# Side-chain swaps in a nanobody against PatD

The target was the cyanobacterial heterocyst frequency control protein PatD, or possibly one domain of it: MVLPFTHRQNLQQFQQALTDLQHQTASSELNPAQLRESVQTLQALFQRQISPLLAEEGEAAIAPRVSSILTEIHKQLQLLAMDVTFLQVSRQSATGQQRLTQMRDRIATILRYCEPLLSAE

The starting binder was a 118-residue nanobody: EVQLVESGGGLVQPGGSLRLSCAASGYTFNIYLMGWYRQAPGKGREFVAAIYRDGTTIYADSVKGRFTISRDNSKNTVYLQMNSLRAEDTAVYYCAAYDGFSFEPTYWGQGTQVTVSS

In silico complex, binder last:
Amino acid sequence: MVLPFTHRQNLQQFQQALTDLQHQTASSELNPAQLRESVQTLQALFQRQISPLLAEEGEAAIAPRVSSILTEIHKQLQLLAMDVTFLQVSRQSATGQQRLTQMRDRIATILRYCEPLLSAE
Amino acid sequence: EVQLVESGGGLVQPGGSLRLSCAASGYTFNIYLMGWYRQAPGKGREFVAAIYRDGTTIYADSVKGRFTISRDNSKNTVYLQMNSLRAEDTAVYYCAAYDGFSFEPTYWGQGTQVTVSS
């Protein structure tokens, strides 16, 4: 599963921002405002550099498997934004620790979706 | 463009129920998350509930247990069942849809008034 060089560079930038966020959520001094900014950065990167790949047609069109992976990444980014929002606002029926764990698991899942897109094969 | 049309608002006594509907039309292919916000007089819009195309739901703490969001994908329609209504639920309720590129909804309906008073 191979993408053109420019597309791979864009995905590598996105992957790096995800890795930076992952490290943020591992810190004992979490800052919800900083988390919000990091997720906004991820959304902006996806919108400007990755989502246009889904609109390519003809011989430039990406493979259906790649399209499915990018669509799932997009959904997971929306869920991640909501995780951050609810981490900030309350102790619902779930503890803040449970929401943080869910957010960490989601970031790891998105990173796993990126792996096959960035491999030579 | 996406158009959102709300219905079902009205006047109801405390403890009563209402069911809001939001029908989506237009270019909805990239709309995976839809929901409801509300705005009381003199206040900002506040998140109420949202639902993904796959049925995953999200609720604000203030409505959890009293409100239920659901969707009918064949009609591109989202519903908000509001039970055990209280005076503080009085607001204009707005349907919202997200394109997933920001924390803010991309599309808004015109709003439907819900008034809870005796």

The site lay on PatD's helices, mainly along R36 to Q47 and T71 to F86. At the start, the binder's CDR3 rested F101 near target H74 and F103 near target V39 and A81. Its CDR2 reached target K75 through L79, and its framework F47 covered target M82 and F86. Residues are numbered sequentially along each chain, not by an antibody scheme.

All structures and binding outcomes here were predicted by computer, not measured. Each candidate carried swaps in the binder and was compared with the parent, the best design up to that point.

1. Y to D at position 52 and I to L at position 58, both in CDR2, were predicted to impair binding. The binder's Y52 had lain against target Q78 and L79, and its I58 against target F86. The candidate could not be placed reliably, so there were no new contacts to explain the result, and the parent stayed.

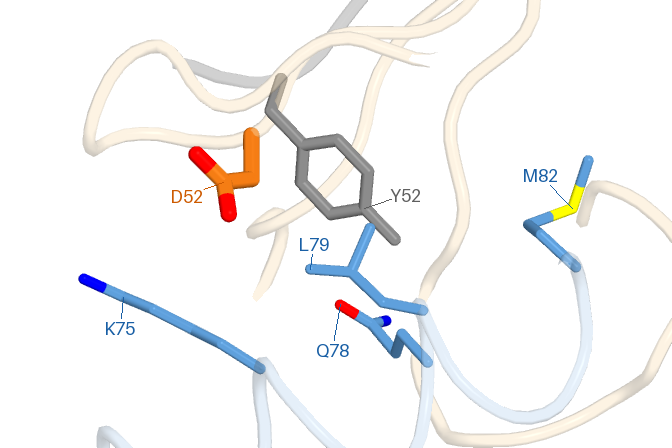
Y to D at position 52 beside target K75, Q78, L79 and M82, with the old side chain gray, the new one orange and target residues blue. Each close-up shows one of several predicted models, with close polar atoms joined by dashes; only those that persist from model to model count as bonds in the text.

2. With F to L at position 101 in CDR3, predicted binding was greatly improved. The phenylalanine had touched target Q47, S51 and H74. Leucine left S51, kept the others and reached target Q43, F46, L77 and Q78, while its backbone hydrogen-bonded to Q47. The smaller, branched side chain probably fitted between the helices better than a flat ring. The binder's S102 also gained a backbone hydrogen bond to target Q78, and this candidate became the parent.

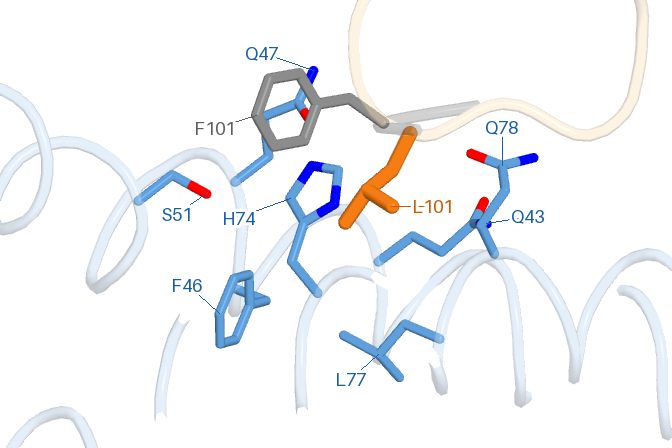
F to L at position 101, with target Q43, F46, Q47, H74, L77 and Q78.

3. Y to F at position 52, together with T to D at position 106 in CDR3, was predicted to improve binding. Without its hydroxyl, the ring at 52 gave up hydrogen bonds to target H74 and K75 and lay against K75, Q78 and L79. The binder's Y32 and Y98 also gained contact with target Q78. Position 106 had no lasting contact before or after, which made 52 the likelier cause, though neither swap was tested alone. Both were carried forward.

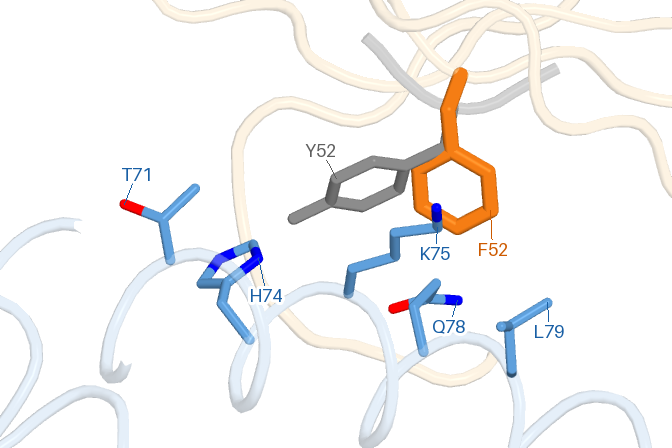
Y to F at position 52, with target H74, K75, Q78 and L79.

4. Predicted binding was sharply reduced by T to E at position 56 in CDR2 and I to Y at position 58. Glutamate formed a salt bridge with target K75 but sat near the like charge of target E72. Isoleucine had covered target L79, M82 and F86, whereas tyrosine kept only L79. Charge repulsion and lost hydrophobic packing may both have contributed, and the pair was dropped.

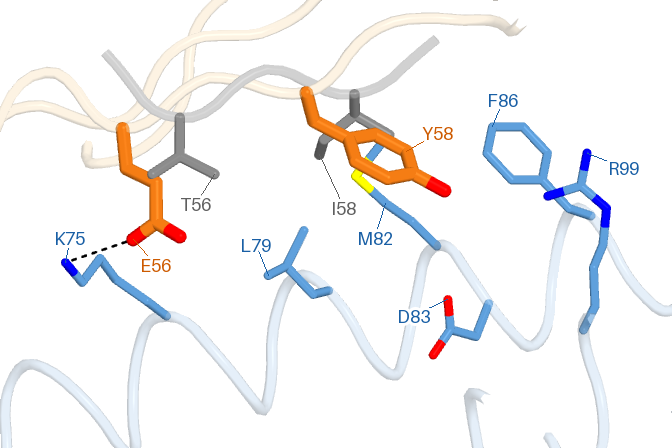
I to Y at position 58 and T to E at position 56, with target K75, L79, M82 and F86.

5. On its own, T to E at position 56 was predicted to impair binding. A salt bridge replaced threonine's hydrogen bond to target K75, and the binder's I58 lost touch with target M82. An exposed salt bridge may not repay the cost of taking charged groups out of water. The parent kept its threonine.

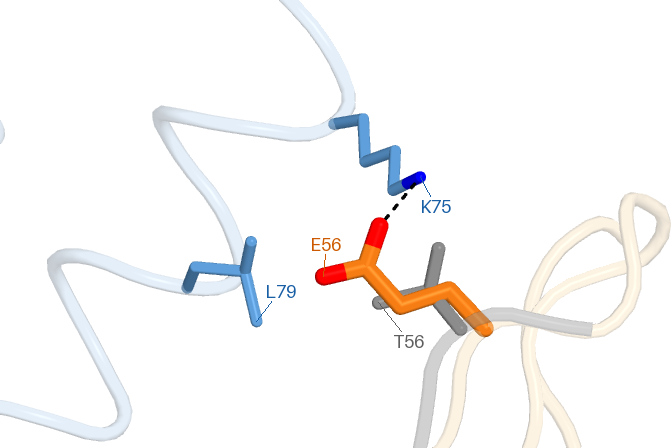
T to E at position 56, with target K75 and L79.

6. Y to N at position 32 in CDR1 and F to P at position 103 left predicted binding greatly reduced. The binder's Y32 had packed against target H74 and Q78, but asparagine only grazed Q78. Its F103 had nestled among target R36, V39, Q40, Q43, A81 and V84, while proline just brushed Q43 and A81. New backbone hydrogen bonds nearby apparently could not replace the lost rings, and neither swap was kept.

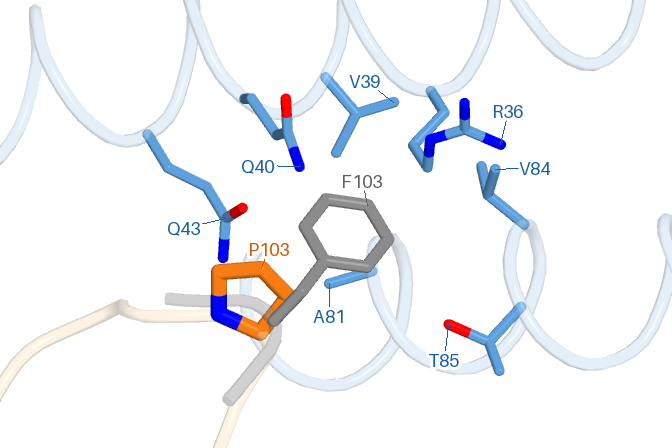
F to P at position 103, with target R36, V39, Q40, Q43, A81 and V84.

7. I to Y at position 58, made alone, was predicted to impair binding severely. Tyrosine retained target L79 and M82 and hydrogen-bonded to target D83, but lost F86. In this parent, the polar contact seemed a poor trade for isoleucine's hydrophobic packing, so I58 remained.

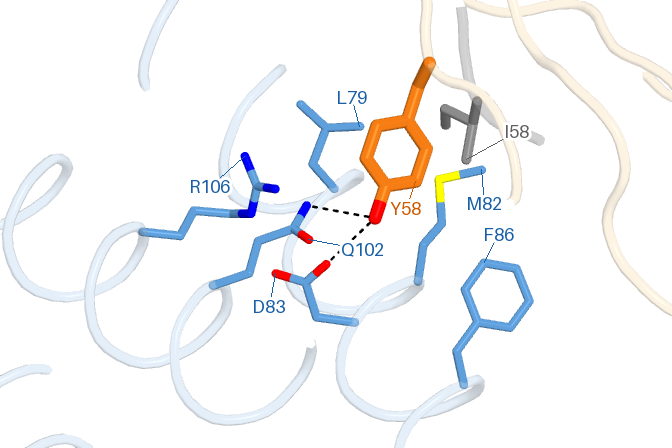
I to Y at position 58, with target L79, M82, D83 and F86.

8. After D to E at position 54 in CDR2 and F to Q at position 103, predicted binding was much reduced. The binder's D54 had formed a salt bridge with target K75, and its F103 had occupied the patch around target V39 and A81. No trustworthy pose emerged. Replacing a well-packed ring with a polar amide was a plausible cause, but the swaps could not be separated, and both were discarded.

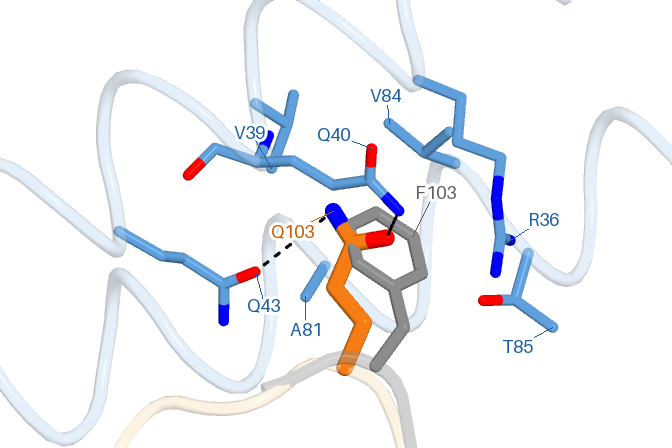
F to Q at position 103, with target R36, V39, Q40, Q43, A81 and V84.

9. L to F at position 101 and F to M at position 103 were predicted to impair binding heavily. The ring at 101 returned toward target S51 and lost packing with Q43, L77 and Q78, consistent with candidate 2. Methionine kept much of the patch around target V39, but no longer packed against Q43 or V84. Both side chains were still hydrophobic, which suggested that shape mattered too. The parent was retained.

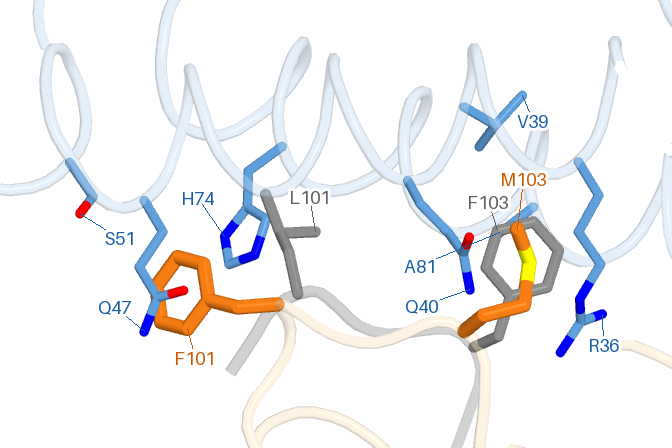
F to M at position 103 and L to F at position 101, with target V39, Q40, Q47, S51, H74 and A81.

10. Predicted binding was strongly reduced with Y to S at position 32 and S to L at position 102. Serine at 32 scarcely reached target H74 and Q78. Leucine at 102 only skimmed target Q43, and that position's backbone hydrogen bond to Q78 vanished. The binder's Y98 also let go of target Q78, suggesting a general loosening around that residue. The candidate was set aside.

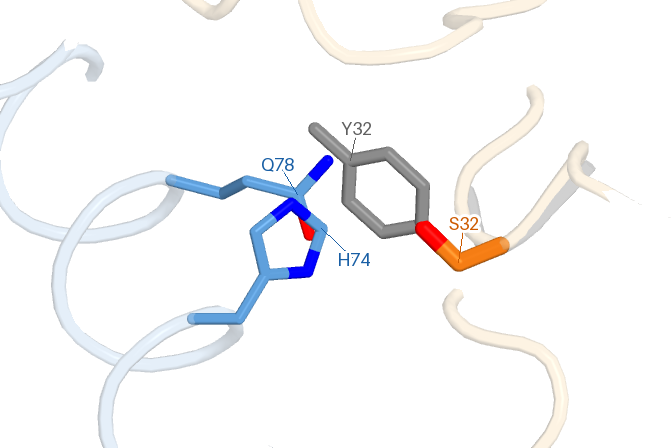
Y to S at position 32, with target H74 and Q78.

11. I to Y at position 58, combined with G to D at position 100 in CDR3, was predicted to improve binding. Aspartate hydrogen-bonded to target H74, where glycine had offered no side chain. Tyrosine kept target L79 and now hydrogen-bonded to target Q102 and R106. The residues it left were picked up elsewhere, target M82 by the binder's L33 and target F86 by its framework Y37. Only D100 distinguished this from candidate 7, so it may have favored a pose that suited tyrosine, although it was never tested without Y58. Both swaps passed into the new parent.

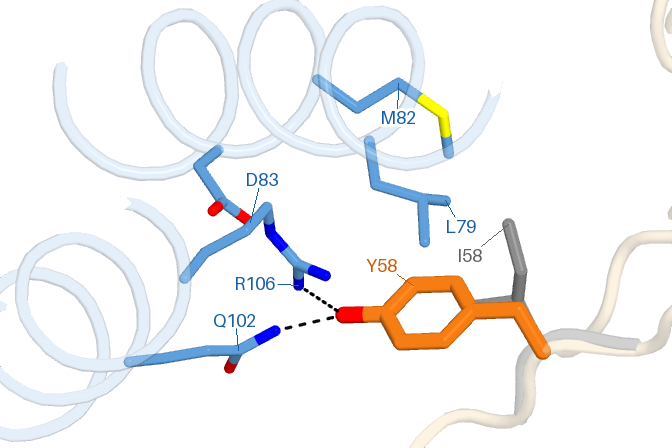
I to Y at position 58, with the old binder laid onto the new pose beside target L79, M82, Q102 and R106.

12. T to Q at position 56 left predicted binding essentially unchanged. Like threonine, glutamine packed against target K75 and hydrogen-bonded to it. Alongside candidate 5, this suggested that the position tolerated extra length better than negative charge. The parent kept T56.

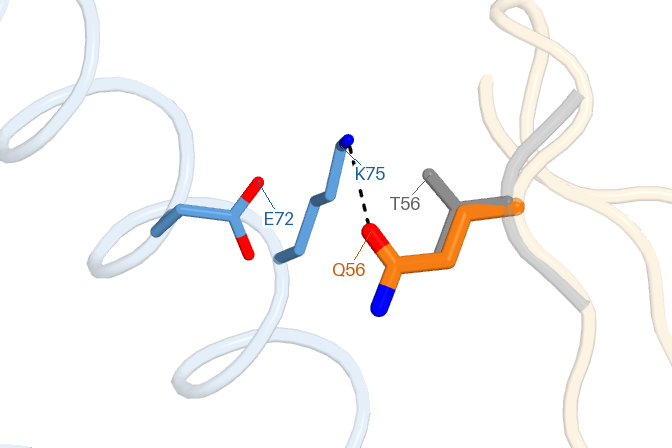
T to Q at position 56, with target E72 and K75.

13. With L to I at position 101 and F to L at position 103, predicted binding was markedly reduced. Isoleucine kept most of its neighbors but lost the backbone hydrogen bonds that the parent made to target Q43 and Q78, perhaps because it branches closer to the main chain. Leucine at 103 fell short of target R36, V39 and V84, and the backbone bond to target T85 disappeared. Neither swap went forward.

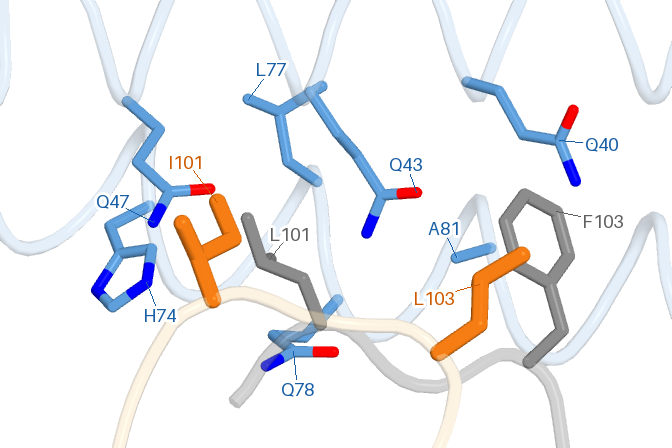
F to L at position 103 and L to I at position 101, with target Q40, Q43, H74, L77, Q78 and A81.

14. Y to D at position 32 and L to F at position 101 were predicted to impair binding. Tyrosine had lain against target H74, K75 and Q78, whereas aspartate found no stable partner. Phenylalanine preserved the backbone hydrogen bonds this time, exchanging packing on target Q78 for F46. The emptied space at 32 was the more visible change, but either swap could have contributed. The parent stood.

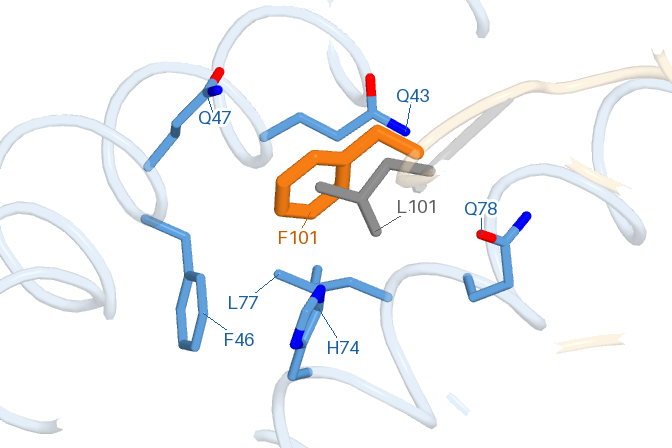
L to F at position 101, with target Q43, F46, Q47, H74, L77 and Q78.

15. Y to L at position 58 was predicted to impair binding greatly. Leucine touched target L79 and M82 but could not hydrogen-bond to target Q102 or R106. The pose shifted, pulling the binder's L33 off target M82 and its Y37 off target F86. With D100 present, tyrosine appeared to help hold the whole arrangement, and it stayed.

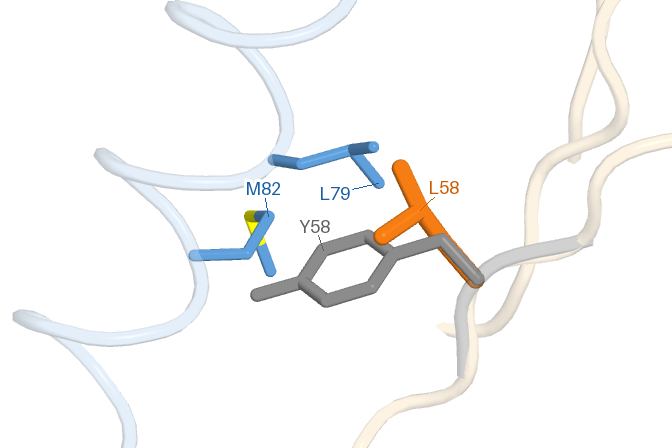
Y to L at position 58, with the old binder laid onto the new pose beside target L79 and M82.

16. Predicted binding was reduced when F to Y at position 52 and Y to I at position 58 restored the starting residues. Tyrosine at 52 hydrogen-bonded to target H74 again but left Q78 and L79. Isoleucine regained target M82 and F86 while giving up the bonds to Q102 and R106. The trade apparently did not pay, and both reversions were dropped.

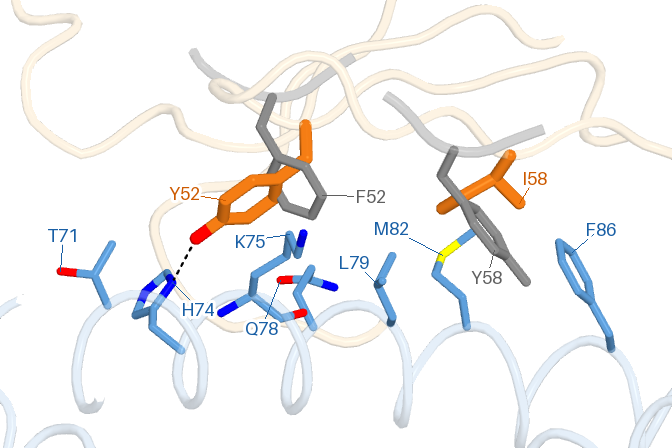
F to Y at position 52 and Y to I at position 58, with target H74, K75, Q78, L79, M82 and F86.

The best design overall was candidate 11, which carried F52, Y58, D100, L101 and D106. Its interface was modelled with confidence, and its predicted binding was greatly improved over the start.

Its sequence was: EVQLVESGGGLVQPGGSLRLSCAASGYTFNIYLMGWYRQAPGKGREFVAAIFRDGTTYYADSVKGRFTISRDNSKNTVYLQMNSLRAEDTAVYYCAAYDDLSFEPDYWGQGTQVTVSS

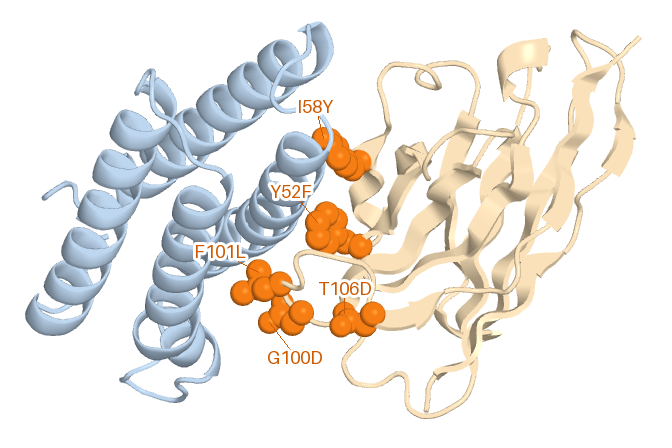
The final complex, with the target pale blue, the binder pale orange and side chains that differ from the start as orange spheres.

Against PatD, the predictions favor a closely fitted CDR3: leucine at binder position 101, against target H74, L77 and Q78, and phenylalanine at 103, against target V39, A81 and V84. They also favor aromatic rings around target K75 and Q78, with tyrosine at binder position 32 and phenylalanine at 52. Every candidate that replaced Y32 or F103 had reduced predicted binding, though each carried another swap too.

Among the polar positions, the predictions favor a neutral hydrogen-bonding residue at 56, beside the binder's D54 and its salt bridge to target K75. They favor tyrosine at 58, reaching target Q102 and R106, when aspartate at 100 is there to meet target H74. The choices they suggest avoiding are glutamate at 56, a ring at 101, small side chains at 32, non-aromatic ones at 103, and either Y58 or D100 without the other.